The target was a STAS domain-containing protein from Pseudonocardia.

Target sequence: MTRALERSPSSFTAESRTLDHGVVALRLVGELDADSAARLHDALHAAAVGARAMVVDLSEVTYLGSVGVSALLGVYTRSGGRVHLAGLHAHPGVSRVAVLLGLDRHFVVHRDVTAFLAAMRG

Starting minibinder sequence: MSEKLKRYHEIFRLLVERLPPELPEVREFAAGGLGFKNEEPARAFARFLVARFAPDDQELVDLARED

All structures and effects on binding described here came from computation, not from measurement.

The first step, Phe29Ile + Ala44Val + Leu49Glu in the binder, was predicted to be severely damaging. In the starting design, Phe29 lay against target Gly65, Ser66, Val97, Leu100 and Leu101, Ala44 met target Leu73, and Leu49 grazed target Leu101. The variant could not be placed reliably, so its contacts were unknown, though a new charge beside a hydrophobic patch was a plausible liability. The start remained the current lead.

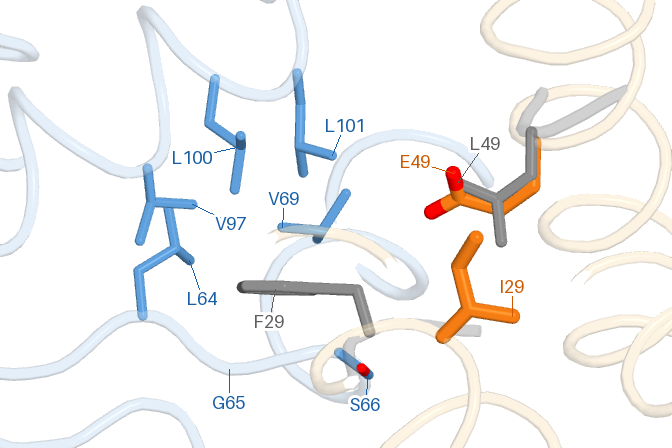
Phe29Ile and Leu49Glu are overlaid on the earlier pose, with old side chains gray, new ones orange, and target residues, including Ser66, Leu100 and Leu101, blue. Only one of the repeated predictions is pictured each time, with dashes for its possible hydrogen bonds; some don't hold up in repeat predictions, and the text doesn't count them.

Ala44Leu + Phe53Pro was also predicted to be highly damaging. The original side chains rested on target Leu73 and Leu101, respectively, and no dependable complex emerged without them. Leucine may have crowded the space that held a methyl group, while proline, which lacks a backbone amide hydrogen, may have disturbed the binder's third helix.

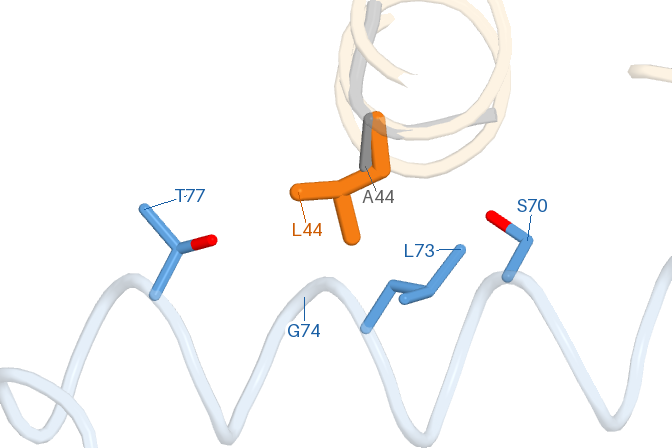
Ala44Leu is superimposed on the earlier pose beside target Ser70, Leu73, Gly74 and Thr77.

For Ala44Gly + Phe45Trp, the prediction was strongly damaging. Binder Phe45 had covered target Ser66, Val69 and Ser70, next to the contact between Ala44 and target Leu73. The new arrangement was uncertain. Glycine removes the methyl group and tends to loosen helices, and tryptophan may have been too large for the site.

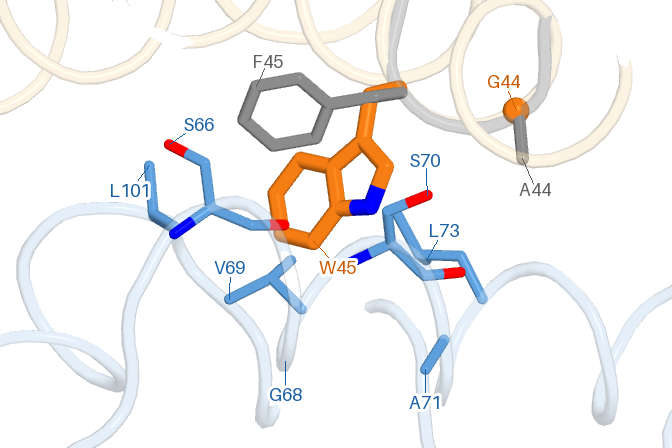
Phe45Trp and Ala44Gly are laid onto the earlier pose near target Ser66, Val69, Ser70 and Leu73.

Pro24Ala + Phe29Leu + Glu66Gln was predicted to be highly advantageous, and all three mutations passed into the current lead. In the second helix, Leu29 kept the backbone hydrogen bond to target Ser66 but packed against a smaller patch, target Gly65 and Leu101. Binder positions 24 and 66 had no steady contact before or after, and binder Pro41 lost its backbone hydrogen bond to target Ser70. These contacts did not explain the gain. Leucine may have fitted more comfortably, or replacing Pro24 may have helped the helix.

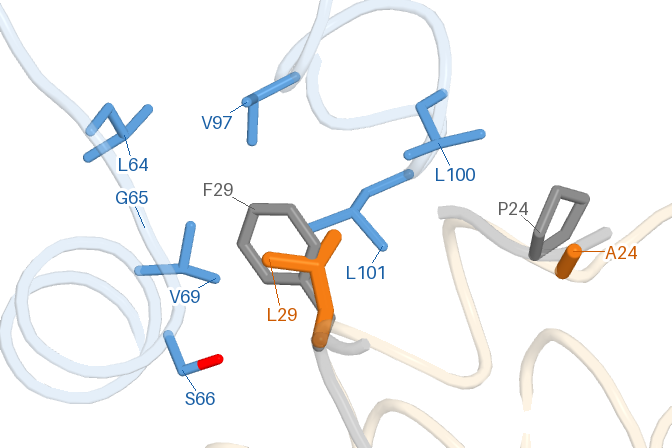
Phe29Leu and Pro24Ala appear with target Gly65, Ser66, Val97, Leu100 and Leu101.

Against this new lead, Glu25Tyr + Leu29Met + Phe53Trp was predicted to be very damaging. Binder Glu25 had formed a salt bridge with target Arg96 and leaned on Leu100, while binder Leu29 and Phe53 both met target Leu101. The variant's placement was unreliable. Tyrosine could not supply the negative charge, and the other replacements may have fitted poorly around Leu101.

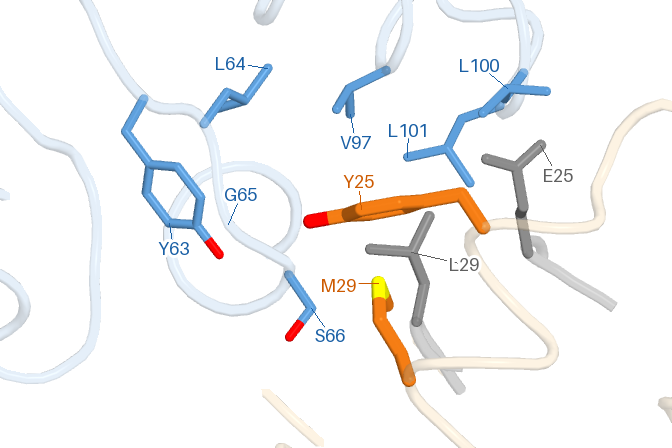
Glu25Tyr and Leu29Met are shown near target Gly65, Ser66, Leu100 and Leu101.

The next step, Pro41Asp + Phe45Thr, was predicted to be severely damaging. Binder Asp41 kept proline's packing against target Ser70 and added hydrogen bonds to target His41 and Ser70. Binder Thr45 also bonded to Ser70 and touched target Leu73, but gave up the ring's contacts with Ser66 and Val69. The added hydrogen bonds apparently could not make up for the lost nonpolar coverage.

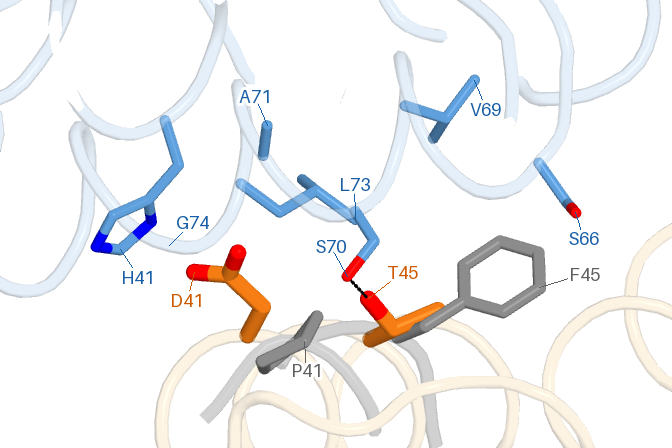
Phe45Thr and Pro41Asp are drawn with target His41, Ser66, Val69, Ser70 and Leu73.

A strongly damaging effect was predicted for Gly33Ser + Glu40His + Phe45Tyr. Binder Ser33 and Tyr45 each formed a hydrogen bond to target Ser66, and tyrosine retained the old ring's packing partners. His40 lost glutamate's faint contacts with target His41, His45, Gly74 and Arg78. No cause stood out, although burying a hydroxyl can cost more in lost hydration than its new hydrogen bond returns.

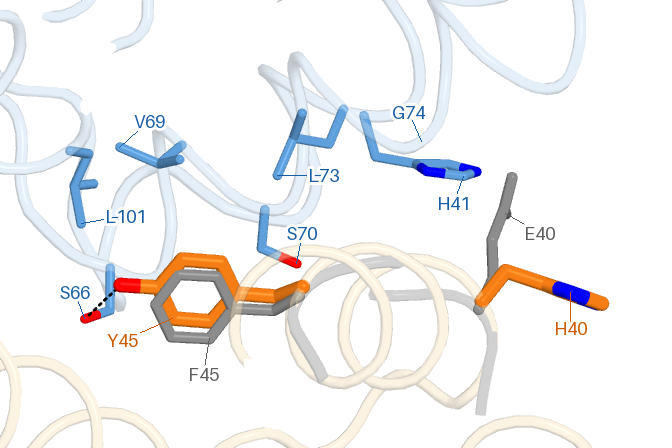
Phe45Tyr and Glu40His appear beside target His41, Ser66, Val69, Ser70 and Gly74.

Glu25Asp + Phe45Ser was predicted to be greatly damaging, and the binder shifted on the target. The shorter Asp25 left target Arg96 and Leu100 for Gly65 and Ser66, while binder Glu22 took over the salt bridge. Ser45 held only target Ser70, and binder Val26 and Leu29 lost their packing against target Leu100 and Leu101. The smaller side chains seemed unable to hold the original alignment.

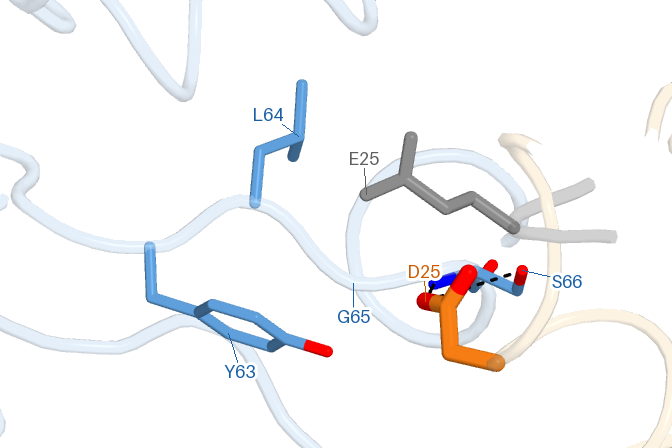
Glu25Asp is shown near target Tyr63, Leu64, Gly65 and Ser66, with the old binder laid onto the new pose.

Leu29Arg + Arg52Tyr + Phe53Leu came out as severely damaging in the prediction. Binder Leu29 and Phe53 had touched target Leu101, and Arg52 had hydrogen-bonded to the backbone of target Leu101 and Gly102. With no trustworthy structure for the variant, a charge at position 29 and the loss of those bonds were only possible explanations.

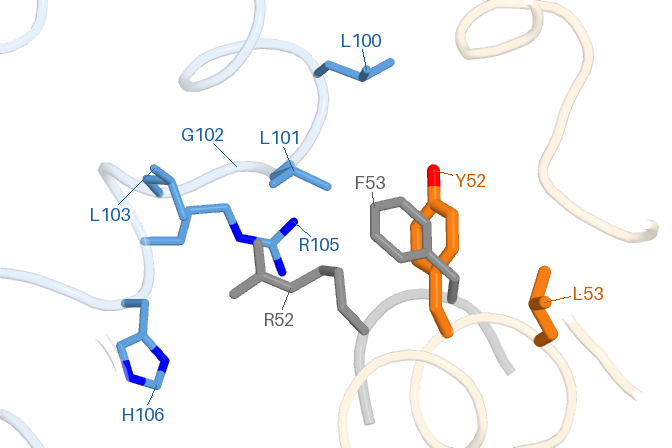
Arg52Tyr and Phe53Leu are overlaid on the earlier pose near target Leu101, Gly102, Arg105 and His106.

Gly33Ser + Arg52Tyr was likewise predicted to be highly damaging. Binder Ser33, like glycine, only brushed target Ser66. Tyr52 removed a positive charge near target Arg105, packed against that residue and bonded to His106, but lost arginine's bonds to the target backbone. Binder Ala44 and Phe45 also slipped off target Leu73 and Ser70, respectively, suggesting that Arg52 had helped seat the third helix.

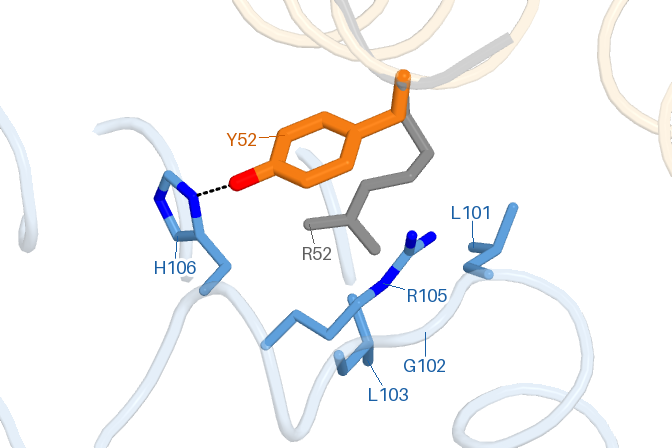
Arg52Tyr is drawn among target Leu101, Gly102, Leu103, Arg105 and His106.

With Val26Glu + Leu29Phe + Phe53Arg, the predicted effect was very damaging. The restored Phe29 regained its broad packing, though without the backbone hydrogen bond to target Ser66. Glu26 stayed against target Leu100, and Arg53 traded packing on target Leu101 for a bond to the Leu100 backbone. Placing charges around these leucines may have been costly, since nonpolar surfaces offer them no compensation for displaced water.

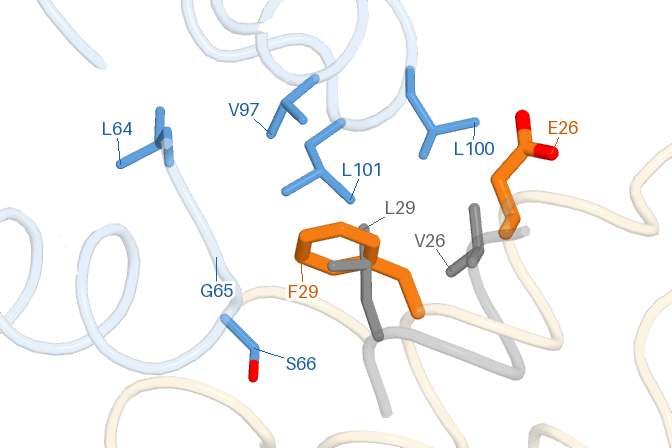
Leu29Phe and Val26Glu appear with target Gly65, Ser66, Val97, Leu100 and Leu101.

Glu40Arg + Ala44Leu + Phe48Gln was predicted to be heavily damaging and gave no reliable binding geometry. Binder Phe48 had nestled among target Leu73, Leu101, Leu103 and His106, a largely hydrophobic site that probably suited glutamine poorly. Leu44 could also have crowded target Leu73, and target Arg78 could have repelled Arg40.

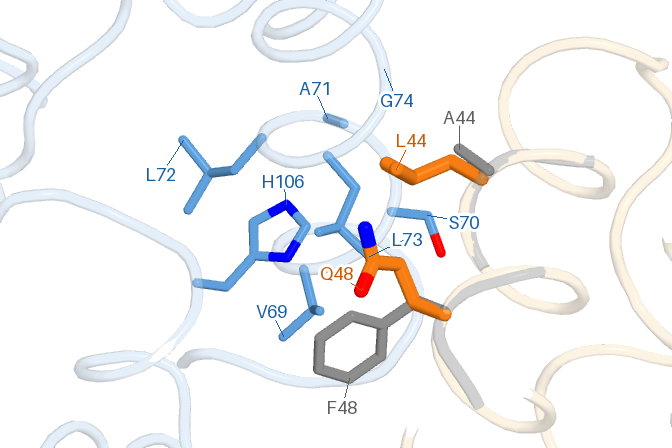
Phe48Gln and Ala44Leu are superimposed on the earlier pose by target Ser70, Leu73, Gly74 and His106.

The step Val26Leu + Gly32Leu was predicted to be strongly damaging. Where valine had packed against target Leu100, binder Leu26 only skimmed Leu100 and Leu101, and binder Leu32 engaged target Ser66 no more than glycine had. Binder Ala44 and Phe45 lost target Leu73 and Ser70, respectively, so the extra bulk may have unsettled the fit farther along the interface.

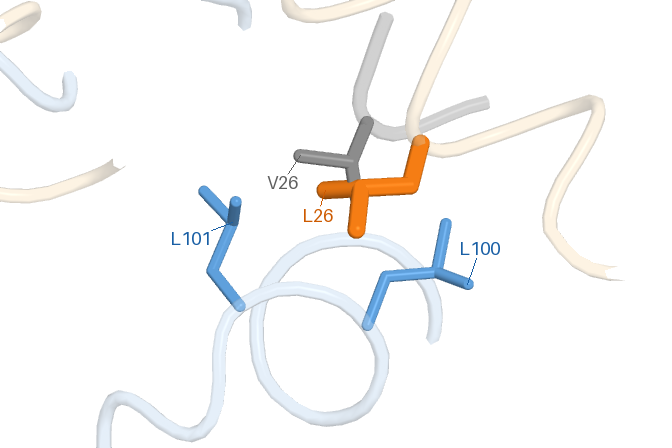
Val26Leu is shown beside target Leu100 and Leu101.

A severely damaging result was predicted for Glu40Val + Phe48Ile + Arg52Leu, whose position on the target remained unresolved. Leucine's side chain could not reproduce arginine's hydrogen bonds to target Leu101 and Gly102. Isoleucine, which branches close to the backbone, may also have failed to span target Leu73 and His106 as the ring had.

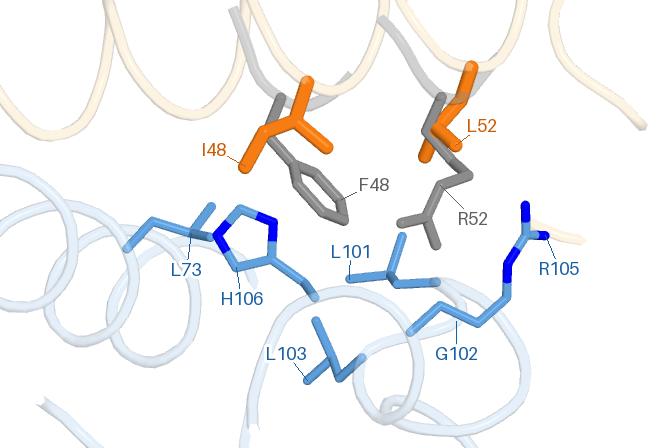
Phe48Ile and Arg52Leu are laid onto the earlier pose near target Leu73, Leu101, Gly102 and His106.

Phe36Asn + Phe53Ile was predicted to be advantageous, and both mutations joined the current lead. In a binder loop, Asn36 replaced packing against target Ser66, Val67 and Ser70 with a hydrogen bond to Ser70. Ile53 had no steady contact where phenylalanine had met target Leu101. Elsewhere, binder Leu29 exchanged target Gly65 for Leu100, and binder Glu40 gained a hydrogen bond to target His45 and packing on Gly74. This resettling may have outweighed the loss of the Val26 contact with target Leu100 and the Arg52 bond to target Leu101, but neither mutation could be credited alone.

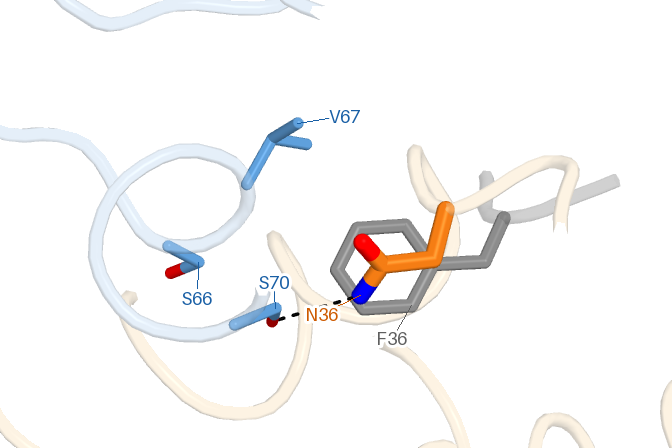
Phe36Asn appears next to target Ser66, Val67 and Ser70.

Made on that lead, Glu40Leu + Phe45Glu was predicted to be highly damaging. Binder Leu40 touched target Arg78 but could keep neither the salt bridge to it nor the hydrogen bond to target His45. Binder Glu45 bonded to target Ser66 and Ser70 while abandoning Val69 and Leu73. The pair seemed to invert the chemistry these sites preferred, with a hydrocarbon facing polar partners and a charge beside nonpolar ones.

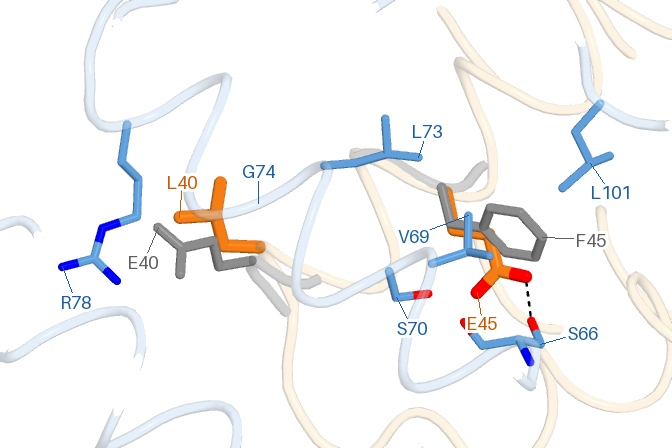
Phe45Glu and Glu40Leu are drawn with target Ser66, Val69, Ser70, Leu73 and Arg78.

Pro41Asp + Phe48Leu was predicted to be tolerated, with essentially no change, and was not carried forward. Binder Leu48 kept target Leu73, Leu101 and His106 but lost Leu103. Asp41 added a hydrogen bond to target His41 and packing on Ala71, while binder Glu40 lost target His45 and Gly74, so gains and losses may have cancelled. The result also hinted that Phe45Thr had been the costly half of the earlier step containing Pro41Asp.

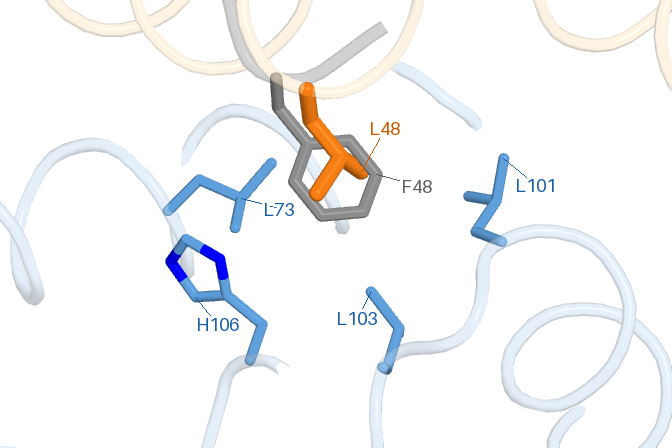
Phe48Leu is shown among target Leu73, Leu101, Leu103 and His106.

The best design overall carried Pro24Ala + Phe29Leu + Phe36Asn + Phe53Ile + Glu66Gln. Together these were predicted to be highly advantageous relative to the start, and the interface was modelled with confidence.

Final sequence: MSEKLKRYHEIFRLLVERLPPELAEVRELAAGGLGNKNEEPARAFARFLVARIAPDDQELVDLARQD

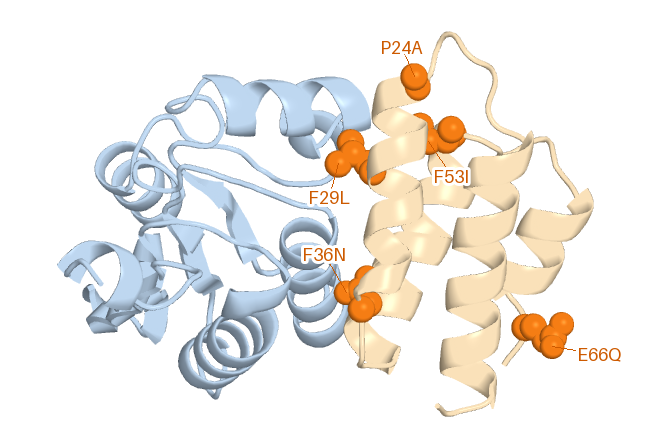
The whole final complex is shown with the target pale blue, the binder pale orange, and side chains that differ from the start as orange spheres.

The predictions favored a closely fitted hydrophobic core, although every step combined mutations, so preferences at single positions remained inferences. On the binder, that meant leucine at 29 against target Leu100 and Leu101, a small alanine at 44 against target Leu73, and phenylalanine at 45 across target Ser66, Val69, Ser70 and Leu73. Position 48 suited phenylalanine, or leucine alongside Asp41, in the site lined by target Leu73, Leu101 and His106.

Around that core, the predictions favored polar side chains with specific partners: binder Glu25 with target Arg96, Glu40 with target His45 and Arg78, Asn36 with target Ser70, and Arg52 with the target backbone at Gly102. Position 53 did not need to touch the target. They disfavored every variant that replaced Ala44 or Phe45, removed either of those glutamates or Arg52, put new charges against the target's leucines, or added bulk at binder positions 26 and 32, even when new hydrogen bonds appeared.